Biochemist: What surface of the target does this minibinder cover?

Structural biologist: A patch of strands and adjoining loops on a DUF3168 domain-containing protein, with aromatic, aliphatic and charged side chains.

Biochemist: The target sequence is: MLYLKDIKDWLKTFNVAEHYYIGKLDNKQDKSLGVYQRKTSNPPRICYGDLKSYEVKPVSLLIHWNNDADDTERKAFELYRKMAEARNILINNVEIVYVSLLSSEPIDVGTDDNNIYERVIEVDFYYKVEKGE

The 83-residue starting binder is: GPSPGEPVPREIVVVLEGRPYPFTYIASRLDVEELKQVVRDYLEDEGLLEEYDVEFDDDDLFITAQLDEYGNIARAIVIVDPN

Predicted structure:
Amino acid sequence: MLYLKDIKDWLKTFNVAEHYYIGKLDNKQDKSLGVYQRKTSNPPRICYGDLKSYEVKPVSLLIHWNNDADDTERKAFELYRKMAEARNILINNVEIVYVSLLSSEPIDVGTDDNNIYERVIEVDFYYKVEKGE
Amino acid sequence: GPSPGEPVPREIVVVLEGRPYPFTYIASRLDVEELKQVVRDYLEDEGLLEEYDVEFDDDDLFITAQLDEYGNIARAIVIVDPN
Repeated sequence: MLYLKDIKDWLKTFNVAEHYYIGKLDNKQDKSLGVYQRKTSNPPRICYGDLKSYEVKPVSLLIHWNNDADDTERKAFELYRKMAEARNILINNVEIVYVSLLSSEPIDVGTDDNNIYERVIEVDFYYKVEKGE
Repeated sequence: GPSPGEPVPREIVVVLEGRPYPFTYIASRLDVEELKQVVRDYLEDEGLLEEYDVEFDDDDLFITAQLDEYGNIARAIVIVDPN
């Protein structure tokens, strides 16, 4: 099973942000990365072959950076590229077979109430599981 | 008479050795057996089977697909896992 805390700890290894959160946005700190389970409205997926070999963890990453839009854009792209280039990924002993970035770039979602710019990366983690009967 | 289905772009991502190789397949229909052949042809045409020195059977393909309203594959992720 792939958990948000383990994904957060893996993301910390990229050294992009200074503060990391799960389950709750802490918008009081600049240079923060929030890791959340993403609500999906995608059509139902149909699996062929071994349905229990792989599972998908849908995740939203919220980059809550600073009051400079250019800094925020550049930093969000830095994280995006590091995720796109990552290989041989093992997250808390869970093998990640594919990191699917759902947009071509981080999504600009404007600022919070404190004029801190934010961007979102939507990602699906495909990970190996043992066959279940 | 009923008109044939219009060929439409269908989005396929083949994952080989943990790397995605996205491509578009334009077709009016696409079932799982055709998808397997389309993927094999793509990997051969791109030289990826030779580059990775990979051989696989159809049973080594793990496919996650989204169907369109006519039951044809509109999007697919195909993981090649030759154990």

Structural biologist: All structures and binding outcomes here are computational estimates, and none has been measured. Each variant is made from, and compared with, the best design so far, called the baseline.

Biochemist: In which direction does I77K, in the binder's fourth strand, push binding?

Structural biologist: The starting design has no reliable pose, so its contacts, including those of I77, are unknown. The predicted push is downward. The variant cannot be placed reliably either, leaving no contacts to explain the drop.

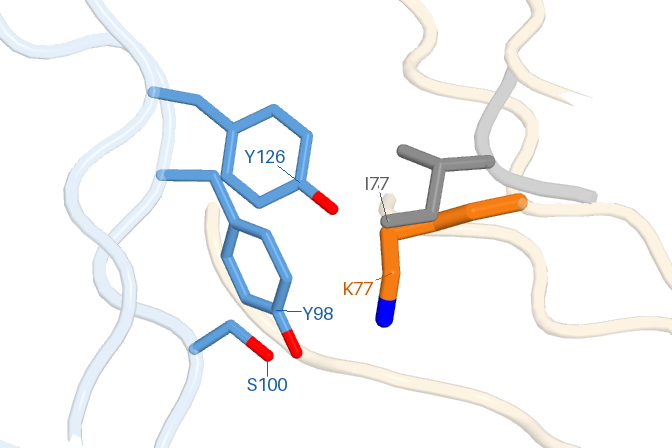
I77K with target Y98, S100 and Y126, the old side chain gray, the new one orange and target residues blue. In every panel, a dashed line is a polar contact in that particular model; the discussion ignores those that don't recur across predictions.

Biochemist: Is V15G, in the first strand, harmful or helpful?

Structural biologist: V15 has no known partners at this stage, and the edit is predicted to be harmful. The pose stays uncertain. Valine favors strands, whereas glycine makes the backbone flexible, so the fold may suffer.

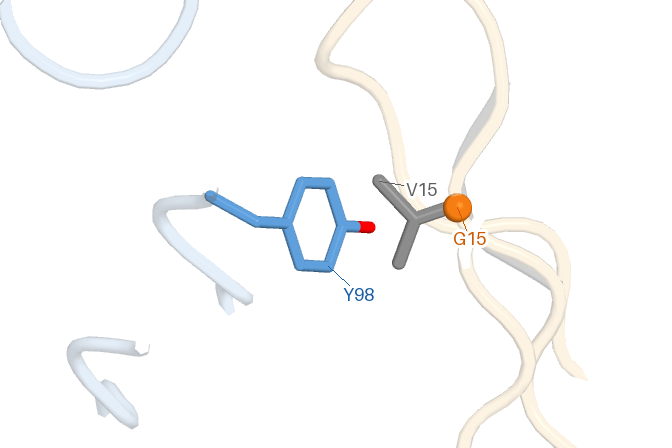
V15G with target Y98, the old binder laid onto the new pose.

Biochemist: How should I79R, in the fourth strand, rank against the baseline?

Structural biologist: Below it in predicted binding. Neither residue can be placed with confidence. A charge may be unwelcome at this hydrophobic strand position, but that is only an inference.

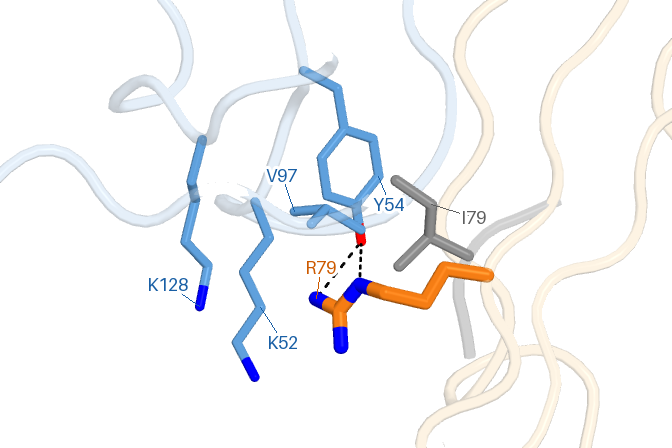
I79R with target K52, Y54, V97 and K128.

Biochemist: Which way does Q66L, in the third strand, move binding?

Structural biologist: The glutamine's contacts are unresolved, and predicted binding stays put. L66 rests against target P43 and R45 without evident benefit, so the baseline keeps Q66.

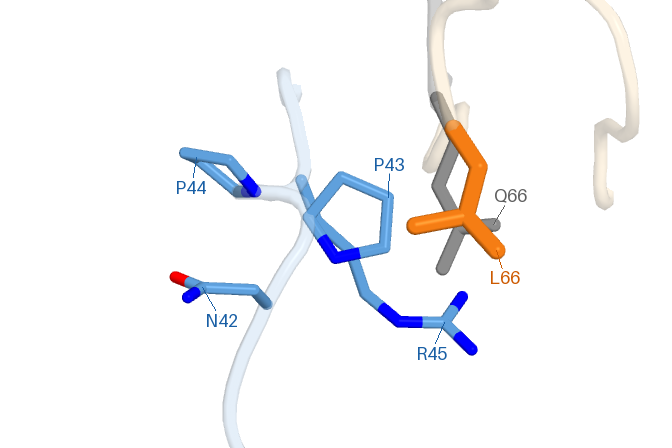
Q66L with target N42, P43, P44 and R45.

Biochemist: Does D81Y, in the loop at the binder's C-terminus, help or harm?

Structural biologist: Neither, the prediction suggests. The aspartate's partners are unclear, while the tyrosine lies against target V97. That nonpolar contact apparently brings no net gain, and D81 stays.

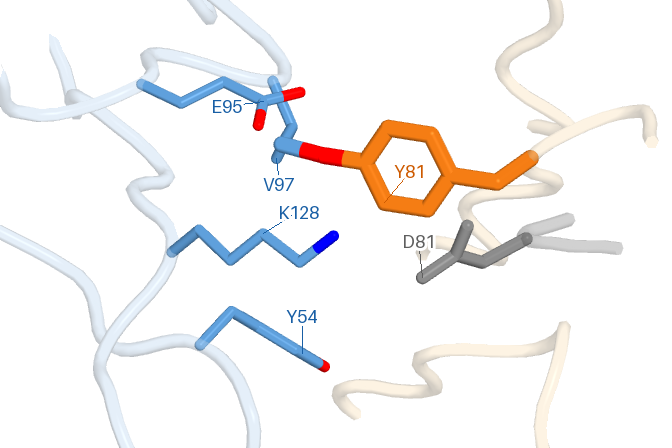
D81Y with target Y54, E95, V97 and K128.

Biochemist: Where does I77W rank?

Structural biologist: Level with the baseline in computed binding. The tryptophan meets target R45 and Y126, both plausible partners for a broad aromatic ring. It seems to be accommodated, but it is not carried forward.

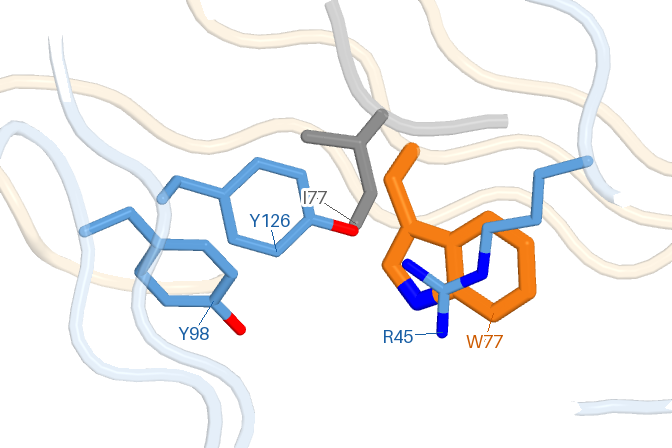
I77W with target R45, Y98 and Y126.

Biochemist: In which direction does I63R, in the third strand, send binding?

Structural biologist: What I63 touches is uncertain, and the modelled direction is downward. No dependable pose emerges with the long, charged arginine either, so the cause remains open.

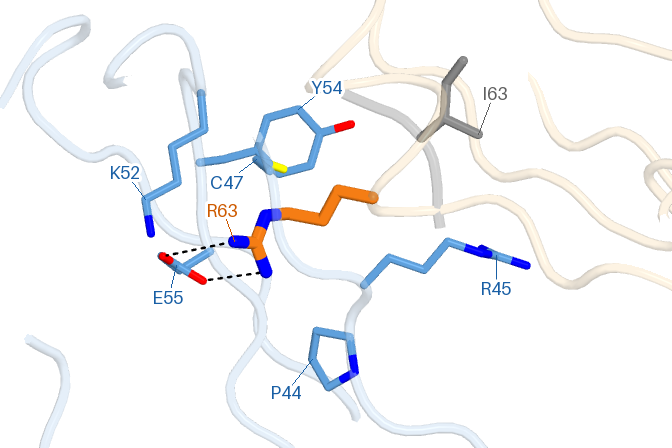
I63R with target residues including R45, C47 and Y54, the old binder laid onto the new pose.

Biochemist: Is D81N, which removes that loop residue's charge, helpful or harmful?

Structural biologist: Apparently neither, as modelled. N81 touches target Y54 and hydrogen-bonds to it. A neutral amide seems tolerated without being preferred, so the baseline is unchanged.

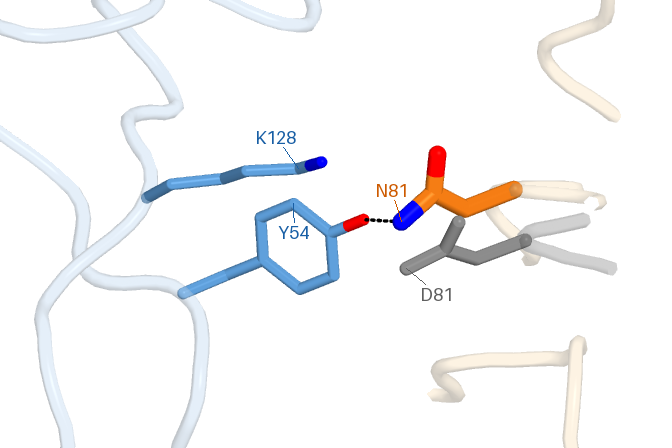
D81N with target Y54 and K128.

Biochemist: How does I77Y compare with the baseline?

Structural biologist: It ranks lower in predicted binding and has no trustworthy pose. Size alone cannot be the reason, since the larger tryptophan comes out level.

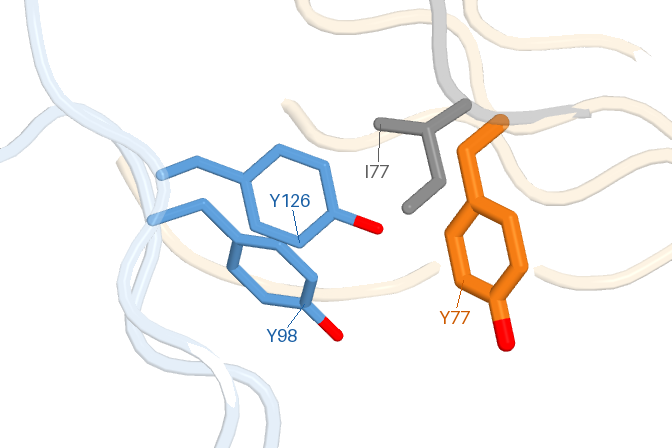
I77Y with target Y98 and Y126.

Biochemist: Which way does S3G, in the binder's N-terminal loop, push binding?

Structural biologist: S3 has no assignable contacts, and the predicted push is upward, making this the new baseline. The binder can now be placed on the target, yet G3 makes no lasting contact with it. The effect may be indirect, perhaps through backbone freedom; contacts do not explain it.

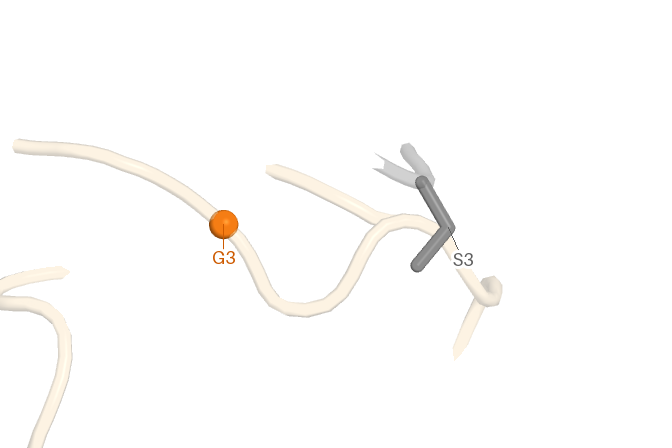
S3G, the old binder laid onto the new pose, with no target residue close enough to draw.

Biochemist: On that background, is I77V harmful or helpful?

Structural biologist: I77 sits against target Y98 and Y126. The edit is predicted to be helpful and is kept. V77 retains both partners. Elsewhere, binder V13, V32 and K36 gain contacts with target Y98, C47 and Y48, respectively. Binder R19 stops packing against target R87, and target I46 loses its backbone bond to binder A65 and its contact with binder L67. Valine, still hydrophobic and beta-branched but a carbon smaller, may let the surfaces settle together differently.

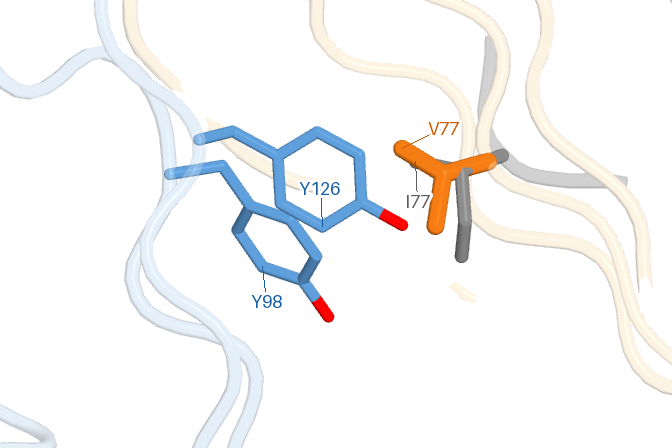
I77V with target Y98 and Y126.

Biochemist: How should I79W be ranked?

Structural biologist: I79 now nestles against target Y54 and Y126. The variant ranks far below the baseline in predicted binding, and its pose becomes unreliable. Together with I79R, this suggests a site suited to a compact hydrophobic side chain, with little room for a long or bulky one.

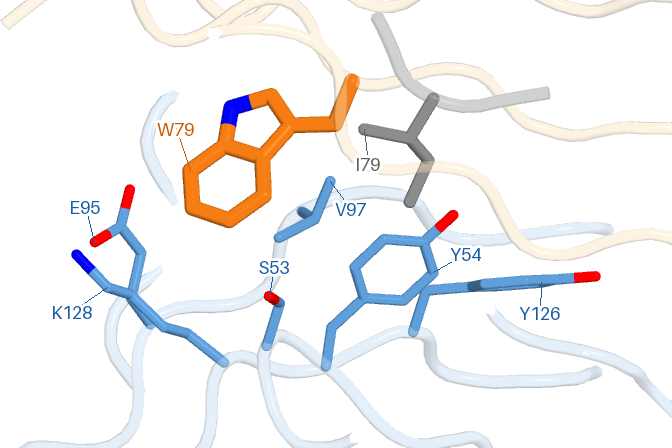
I79W with target residues including Y54, V97 and Y126.

Biochemist: In which direction does R19E, in the second strand, move binding?

Structural biologist: R19 puts a positive charge near target R87, itself positive. Predicted binding moves upward, and the edit joins the baseline. E19 lies against R87 and forms a salt bridge with it, so attraction probably replaces repulsion. Binder I79 also reaches target V97, while binder D58 leaves target Y48 and binder F62 leaves target K52.

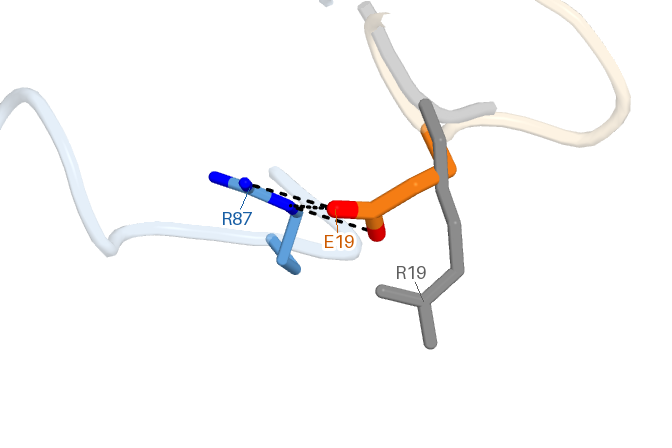
R19E with target R87.

Biochemist: Does I63M harm or help?

Structural biologist: I63 leans on target Y48, and their backbones share a hydrogen bond. The edit helps, by the prediction, and is carried forward. M63 preserves both interactions, while binder L61 gains a backbone hydrogen bond to target D50 and binder F62 reaches target V56. Methionine is flexible but, unlike arginine, nonpolar, which may let the strand pair more fully while still covering the tyrosine.

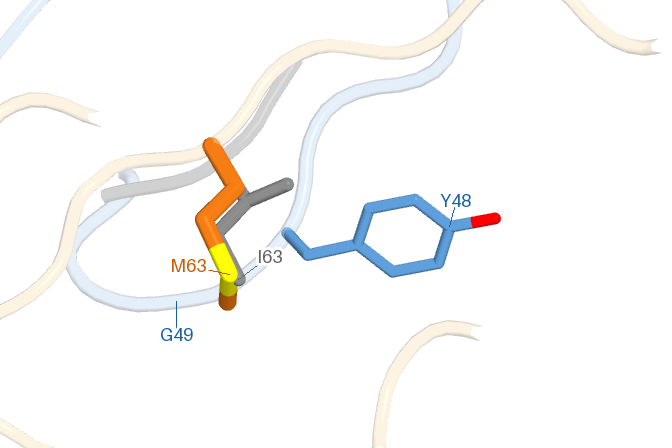
I63M with target Y48 and G49.

Biochemist: Where does P20K, in the second strand, stand against the baseline?

Structural biologist: P20 touches target R87 and Y98. The variant stands far below in computed binding. K20 keeps only Y98, and its charge may be repelled by R87; proline's rigidity may matter too. The third strand also shifts: binder L61 loses its backbone bond to target D50, F62 trades target C47 and L51 for I46, and M63 gains a backbone bond to target C47.

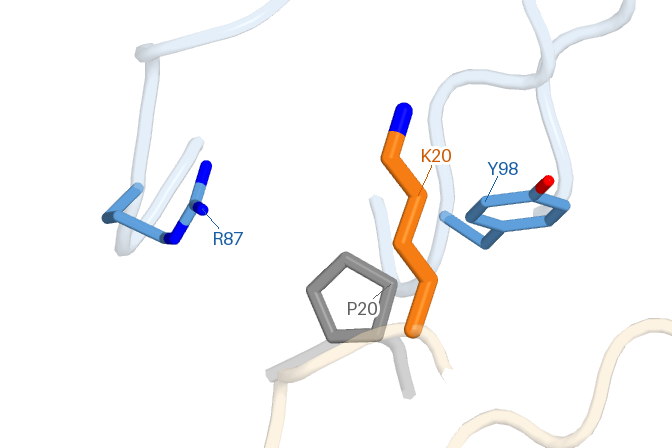
P20K with target R87 and Y98.

Biochemist: Which way does A65L, in the third strand, take binding?

Structural biologist: A65 hydrogen-bonds to target I46, backbone to backbone. Expected binding goes down. L65 bonds to the backbone of target R45 instead and presses on target C47. Binder L61 and M63 lose their backbone bonds to target D50 and Y48, and F62 loses target V56. The larger side chain probably pushes the paired strands out of alignment.

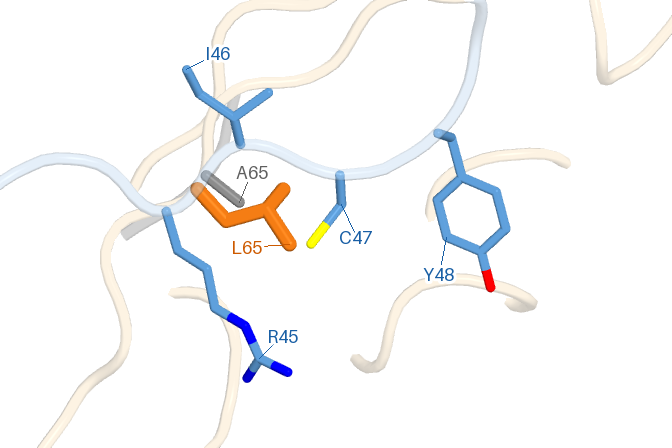
A65L with target R45, I46, C47 and Y48.

Biochemist: Is V32A, in the first helix, helpful or harmful?

Structural biologist: V32 rests on target Y48, and trimming it appears harmful in the prediction. A32 still reaches that ring, but binder L61 loses its backbone bond to target D50, F62 loses target L51, and D81 loses a salt bridge to target K128. Binder D59 also comes near the like-charged target D50. Valine's bulk may help hold the binder at a suitable angle.

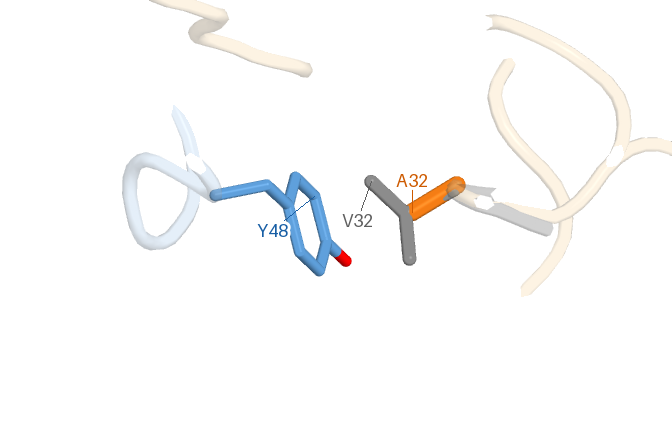
V32A with target Y48.

Biochemist: How should F62Y, in the third strand, be ranked?

Structural biologist: F62 sits among target C47, L51, Y54, V56 and Y126. The variant falls below the baseline in predicted binding. Y62 keeps target Y54 but otherwise moves to G49, D50 and S53. Binder K36 gains a hydrogen bond to target Y48, while binder L61, A65 and Q66 lose theirs to the target backbone. The added hydroxyl probably suits the largely nonpolar pocket poorly, displacing the ring and its strand.

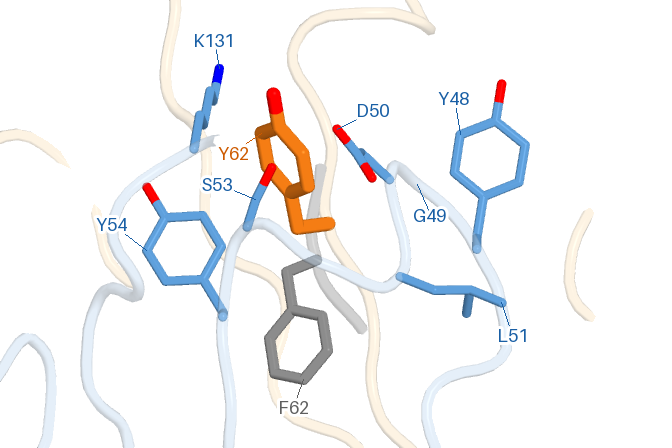
F62Y with target residues including G49, D50, L51, S53 and Y54.

Biochemist: Which design is best overall?

Structural biologist: S3G/R19E/I63M/I77V, which ranks far above the start in predicted binding and has a confidently modelled interface. Its sequence is: GPGPGEPVPREIVVVLEGEPYPFTYIASRLDVEELKQVVRDYLEDEGLLEEYDVEFDDDDLFMTAQLDEYGNIARAVVIVDPN

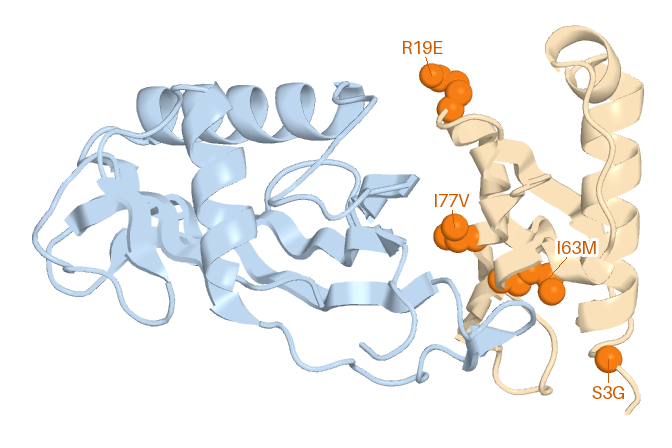
The whole final complex, target pale blue and binder pale orange, with side chains that differ from the start as orange spheres.

Biochemist: What does this target want from a binder?

Structural biologist: The predictions favor a strand paired with the target's backbone: binder L61, M63 and A65 bond to target D50, Y48 and I46. Alongside, binder Q66 hydrogen-bonds to the backbone of target P43, and T64 to target Y126. That strand does best with phenylalanine at 62 in the nonpolar pocket, methionine at 63 and a small alanine at 65.

They also favor modest hydrophobic side chains against the target's tyrosines. Binder V13, V15 and P20 cover target Y98, V77 spans target Y98 and Y126, I79 meets target Y54, V97 and Y126, and V32 meets target Y48. Acidic residues answer the target's positive charges, E19 pairing with R87 and D81 with K128, although position 81 tolerates replacement in the starting design. Glycine is preferred at binder position 3 for no evident structural reason.

On the binder, the predictions argue against positive charge at 19, 20, 63, 77 or 79, extra bulk at 65 or 79, tyrosine at 62 or 77, and trimming the valines at 15 or 32.